# A nanobody against a DUF3572 domain-containing protein

The surface covered by this nanobody, on a DUF3572 domain-containing protein from Rhodobacterales, had two parts. One was a largely helical face where acidic side chains lay among hydrophobic ones, and the other was a C-terminal loop bearing a tryptophan.

Target sequence: MLQEEAEIVALNALTWLASEGLLDAFQGATGADRSQIAAAAGQPEFLGAVLDFVLMRDDWVQGVCDAQDLPYEGLLRARAALPGGDLPHWT

Starting nanobody: QLQLVESGGGLVQAGGSLRLSCTASGSTSAMGWFRQGPGKEREFVAYIYSAEGGTYYADSVKGRFTISRDNAKNTLYLQMNSLKSEDTAVYYCAAKTLRGVSTEYVWGKGTRVTVSS

Modelled complex:
Amino acid sequence: MLQEEAEIVALNALTWLASEGLLDAFQGATGADRSQIAAAAGQPEFLGAVLDFVLMRDDWVQGVCDAQDLPYEGLLRARAALPGGDLPHWT
Amino acid sequence: QLQLVESGGGLVQAGGSLRLSCTASGSTSAMGWFRQGPGKEREFVAYIYSAEGGTYYADSVKGRFTISRDNAKNTLYLQMNSLKSEDTAVYYCAAKTLRGVSTEYVWGKGTRVTVSS
């Protein structure tokens, strides 16, 4: 998966969080406010963090994948294509 | 601030088993194990997401090591079977956490594993 494709997956995941009323949970977990989120939405590092948040719960993963007609492995491939997603080189 | 504490290291004979534990002081998106052998660079061992099915292993440990977690206890485990002398290392727990709009990486102090022949 190309990074540009992964960025779209992550942006759609962020939109899904907003539509499900989960942005407050995201803000609570990160300490970020809405203006910081809006300013960061174009940054691949932040989009990787959005997917990391979704990957905290199975029901969130299922919801994001269903909304995008995306298999679970597709979400993991998107995470791997964004900064901080290459687990063997995690440091 | 998130803190990680490892335990379960020790001396074991080749072919033996050990189970490492790492307790986090709070929630994480993902946790993993890295190791540093004598005179070597730190290397990836295994990684797990909090959501089911997101596990990853270094080729050198596949089939011998199993990573798992108990989210209710904020605890990560590494079951190490069929240990070899090359598995001798300090094993570090690591976690991804979110701060603001960035990912932050946190490390434990490590637990020593010595595999004797």

All structures and binding changes described here were computed, and none was measured in the laboratory. Residues are numbered sequentially along each chain, without an antibody numbering scheme.

At the start, the binder's CDR1 loop touched target D52, CDR2 lay against target L55 and D58, and CDR3 reached target T30, F46 and F53. Binder framework residues, including F34 and Y47, met target W90. Each round altered the parent, meaning the best design up to that point.

## Round 1: G to Y at position 100

When G was changed to Y at position 100, predicted binding went down. In the parent, this CDR3 glycine made a backbone-to-backbone hydrogen bond with target T30. The variant could not be placed reliably, so its contacts were unknown, but the loop may have needed glycine's small size or flexibility to approach the helix.

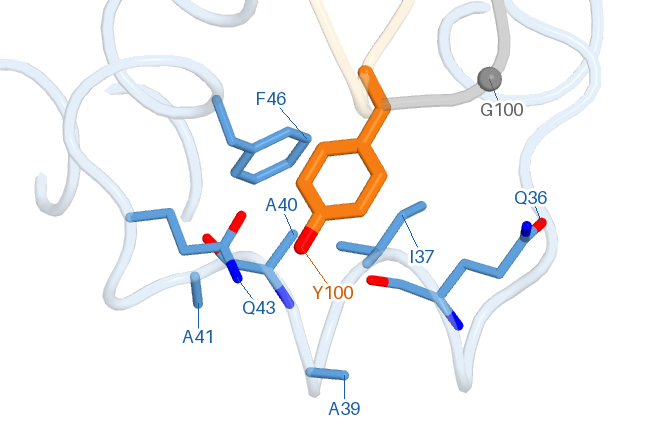
G to Y at position 100, laid onto the parent's pose, with the old side chain gray, the new one orange and target residues including Q36, A40 and F46 blue. These views use one predicted model apiece and draw its polar contacts as dashes; the text follows the consensus of the predictions, so the two can differ.

## Round 2: A to I at position 51

For modelled binding, A to I at position 51 was detrimental. The CDR2 alanine rested against target L55, and their backbones shared a hydrogen bond. No dependable pose emerged with isoleucine, whose branched side chain probably kept the backbones apart.

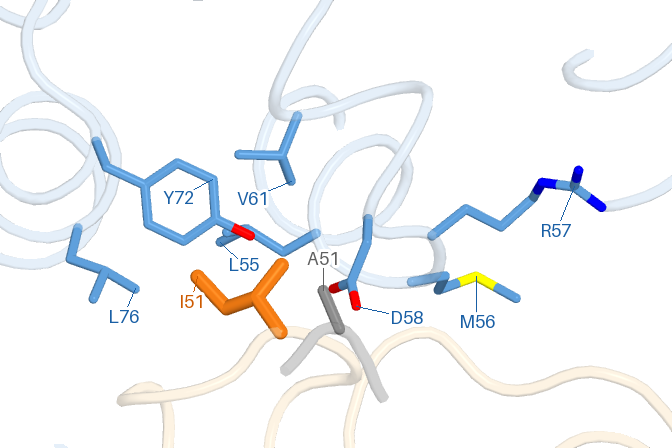
A to I at position 51, beside target L55, R57, V61 and Y72.

## Round 3: G to S at position 54

With G to S at position 54 in place, the binder was predicted to outperform the parent. Glycine had only grazed target Y72, whereas serine lay against it and formed a hydrogen bond, plausibly steadying CDR2. Contacts also shifted elsewhere: binder S27 gained target M56 and binder S29 bonded to target D52, while binder Y56 left target L87. The change was carried forward.

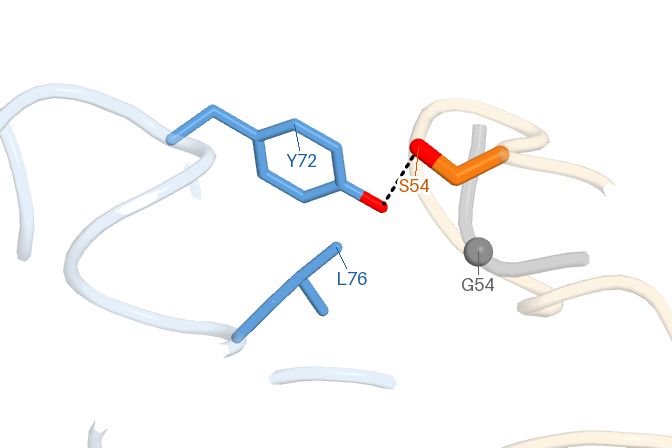
G to S at position 54, beside target Y72 and L76.

## Round 4: S to Y at position 27

The binder bearing S to Y at position 27 fell far below the parent in predicted binding. Both residues touched target M56 from CDR1, so the ring found no new partner, and binder K96 lost its packing against target D52. These small differences did not fully explain so large a drop.

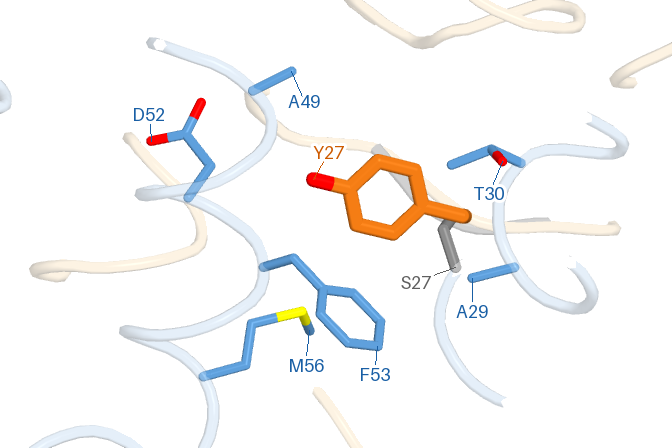
S to Y at position 27, with the parent laid onto the new pose, near target D52, F53 and M56.

## Round 5: E to Q at position 52

Changing E to Q at position 52 left a binder expected to be about as good as the parent. The CDR2 glutamate had a backbone hydrogen bond with target D58 but placed a negative charge beside that aspartate. Glutamine kept the bond, added another and extended its packing from target Y72 to V61. Neither these contacts nor the removal of like charge brought a clear benefit, and the parent was retained.

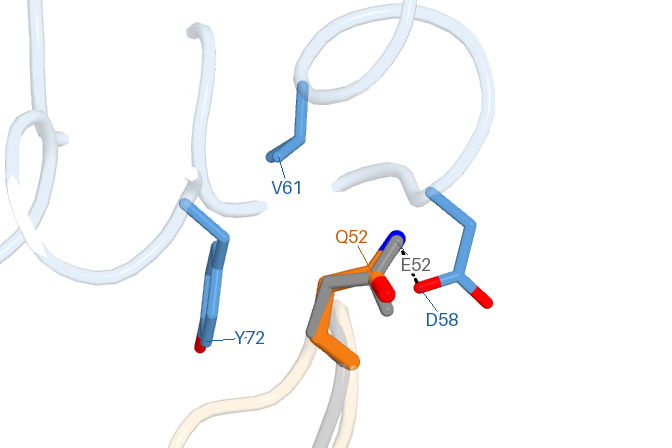
E to Q at position 52, beside target D58, V61 and Y72.

## Round 6: A to Y at position 51

A to Y at position 51 severely impaired computed binding. In this parent, the alanine was enclosed by target L55, R57 and V61, with backbone hydrogen bonds to target L55 and Y72. Like isoleucine, tyrosine gave no trustworthy pose, suggesting room for little more than a methyl group.

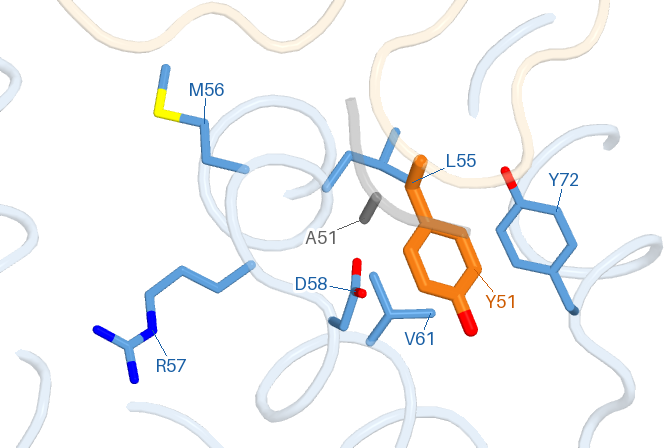
A to Y at position 51, among target L55, R57, V61 and Y72.

## Round 7: E to G at position 52

When E was changed to G at position 52, predicted binding went up. Glycine preserved the backbone hydrogen bond to target D58, while shedding both the nearby like charge and the contact with target Y72. Since neutral glutamine had not helped, charge relief alone was an unlikely cause, and reduced bulk or a freer backbone probably mattered. This variant became the parent.

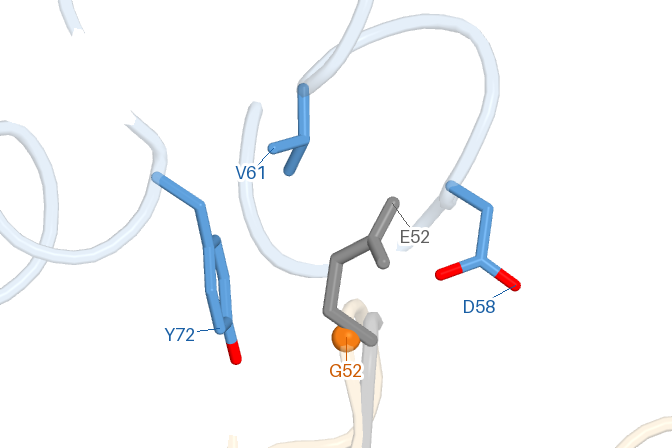
E to G at position 52, beside target D58, V61 and Y72.

## Round 8: T to V at position 97

For predicted binding, T to V at position 97 was highly detrimental. The CDR3 threonine only brushed target M56, and valine had no consistent target contact. Binder S27 and L98 both lost target M56, and binder S29 lost its hydrogen bond to target D52. Valine resembles threonine in shape but lacks the hydroxyl, which may have helped to organize CDR3 and neighbouring CDR1.

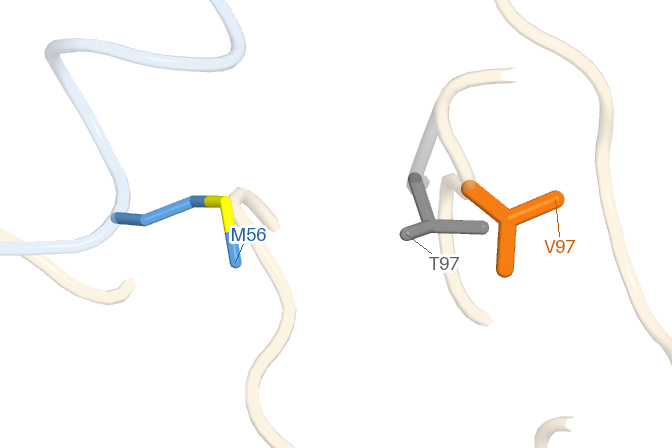
T to V at position 97, near target M56.

## Round 9: G to Y at position 52

With G to Y at position 52 in place, the binder underperformed the parent in the predictions. Tyrosine retained the backbone hydrogen bond to target D58, added a bond to that residue's backbone and lay against target D58, V61 and Y72. The richer contacts did not explain the loss, which fitted the idea that this turn benefited from glycine's freedom.

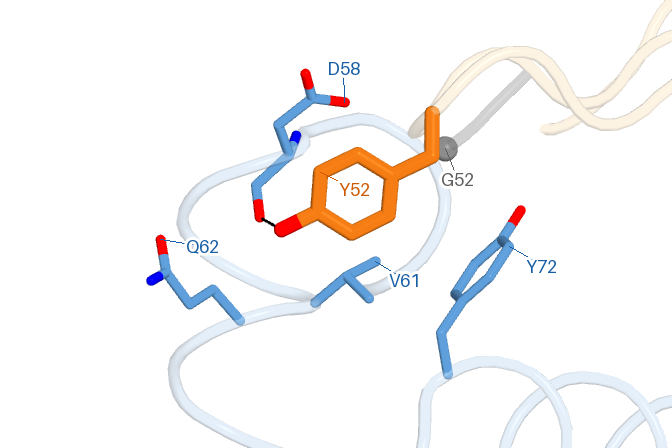
G to Y at position 52, beside target D58, V61, Q62 and Y72.

## Round 10: S to L at position 29 and A to S at position 94

The binder bearing S to L at position 29 and A to S at position 94 was predicted to bind far more weakly than the parent. Binder S29 had hydrogen-bonded to target D52, and binder A94 had touched target W90. The variant's placement was uncertain. Leucine removed a hydroxyl beside an acid, while serine introduced one beside an aromatic ring, and either or both could have done the damage.

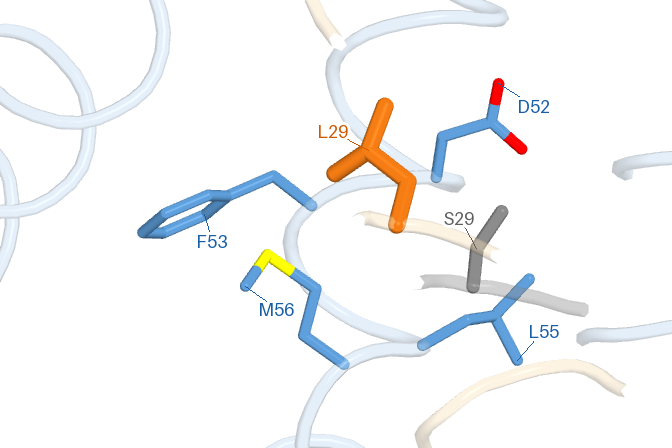
S to L at position 29, near target D52, F53, L55 and M56.

## Round 11: T to S at position 103 and Y to E at position 105

Changing T to S at position 103 and Y to E at position 105 gave a stronger predicted binder. In CDR3, serine kept threonine's hydrogen bonds to target D52 and R79. Tyrosine had touched target W90 and bonded to the backbone of target G84, whereas glutamate merely skimmed target L87. Binder K96 also lost its salt bridge to target D52, and binder W107 its contact with target W90. The contacts did not account for the gain, and neither change could be credited alone. Both were carried forward.

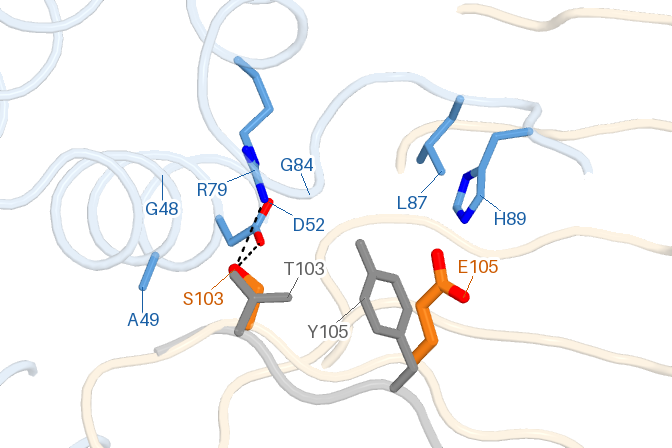
T to S at position 103 and Y to E at position 105, near target D52, R79, G84 and L87.

## Round 12: S to G at position 50

S to G at position 50 greatly impaired modelled binding. Either residue made only glancing contact with target L55 and D58, but binder A51 lost target R57 and binder S54 no longer rested on target Y72. The serine may therefore have supported the shape of CDR2, which glycine at this position loosened.

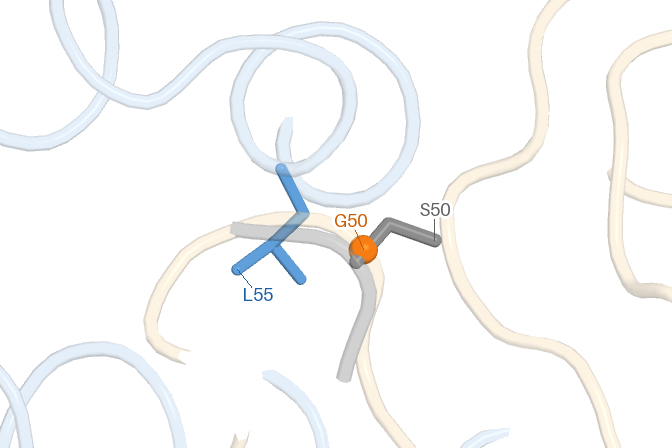
S to G at position 50, near target L55.

## Round 13: A to K at position 51

When A was changed to K at position 51, predicted binding fell sharply. Alanine had fitted among target L55, R57, D58 and V61, and the lysine variant had no reliable pose. Although lysine could in principle pair with target D58, the result agreed with those for isoleucine and tyrosine in pointing to a size limit.

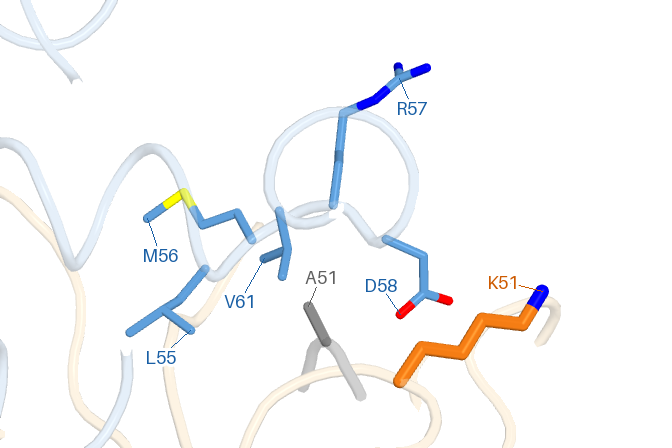
A to K at position 51, laid onto the parent's pose, among target L55, R57, D58 and V61.

## Round 14: T to G at position 28

For computed binding, T to G at position 28 was strongly detrimental. Threonine lightly touched target L55 and M56, and glycine grazed only the latter. Despite some new contacts elsewhere, the flanking binder residues suffered: S27 lost target M56 and S29 lost target L55. A more flexible CDR1 may have presented them less well.

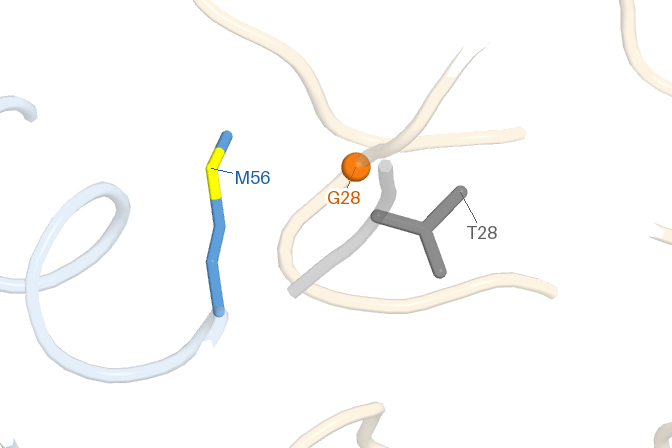
T to G at position 28, near target M56.

## Round 15: E to P at position 105

With E to P at position 105 in place, the binder was predicted to underperform the parent. A marginal contact with target L87 gave way to an equally faint one with target W90. Binder S103 lost its hydrogen bond to target R79, and binder S27 lost target M56. Proline's constrained backbone may have distorted the end of CDR3.

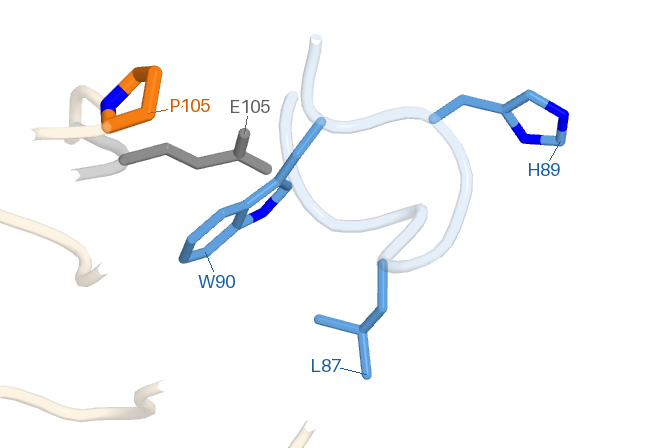
E to P at position 105, beside target L87, H89 and W90.

## Round 16: E to D at position 105

The binder bearing E to D at position 105 outperformed the parent in predicted binding. Where glutamate had scarcely reached target L87, aspartate settled against target W90 and hydrogen-bonded to it. Binder W107 regained target W90, and binder Y47 gained target P88. With the charge unchanged, the shorter side chain apparently fitted this target loop better. The change was kept.

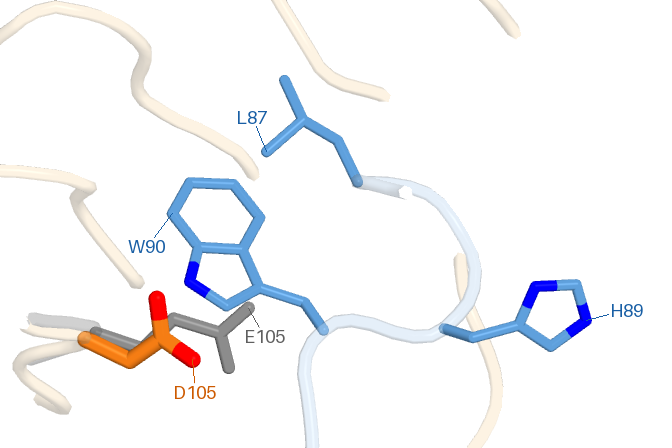
E to D at position 105, beside target L87, H89 and W90.

## Round 17: S to F at position 29

Changing S to F at position 29 left a weaker predicted binder. Phenylalanine maintained contact with target D52 and L55 and added target M56, but could not replace serine's hydrogen bond to target D52. Binder S103 also lost its bond to that aspartate, and binder K96 its bond to target G84. The added hydrophobic contact seemingly did not repay these polar losses.

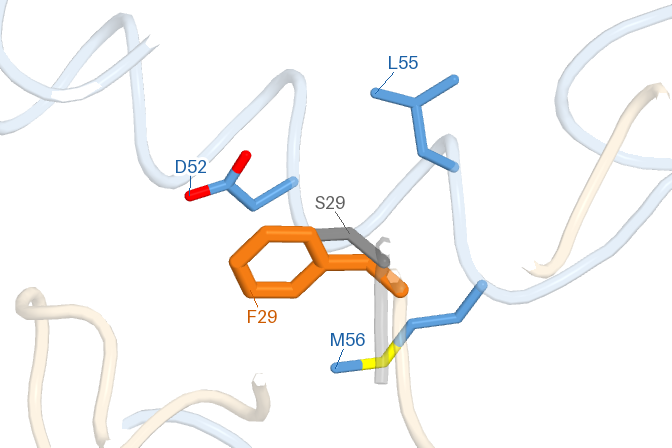
S to F at position 29, beside target D52, L55 and M56.

## The resulting design

The best design came from round 16 and was predicted to bind far better than the start. It carried E to G at position 52, G to S at position 54, T to S at position 103 and, by way of glutamate, Y to D at position 105.

Final nanobody: QLQLVESGGGLVQAGGSLRLSCTASGSTSAMGWFRQGPGKEREFVAYIYSAGGSTYYADSVKGRFTISRDNAKNTLYLQMNSLKSEDTAVYYCAAKTLRGVSSEDVWGKGTRVTVSS

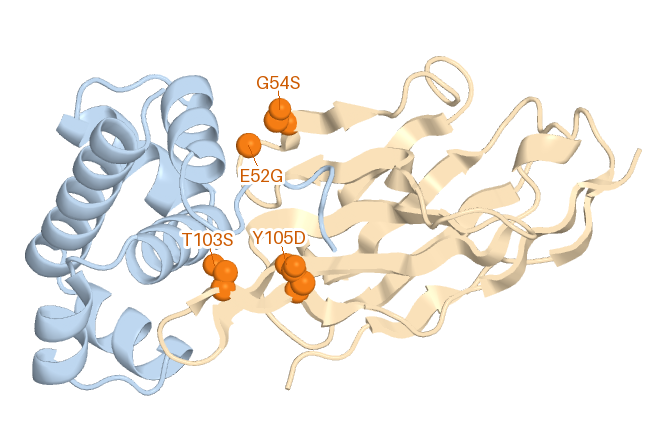
The whole final complex, with the target pale blue, the binder pale orange and the side chains that differ from the start as orange spheres.

## What the target wants from a binder

Against target L55, D58 and Y72, the predictions favored a compact CDR2 that bonded through its backbone, with alanine at binder position 51, glycine at 52 and serine at 54. Around target D52 they favored small hydroxyl residues, with serine at binder positions 29 and 103, although the latter was introduced only alongside another change.

At target W90, aspartate was preferred to glutamate or proline at binder position 105. Binder F34, A94, K96 and W107 also surrounded that tryptophan, while binder F44, Y47, Y49, L98 and V101 covered other hydrophobic target residues. None of these was varied alone, so their importance was inferred from modelled contacts.

The predictions disfavored bulky side chains at binder positions 27, 29, 51, 52 and 100. They also favored keeping binder T28, S50 and T97, which hardly touched the target but probably held the contacting residues in place.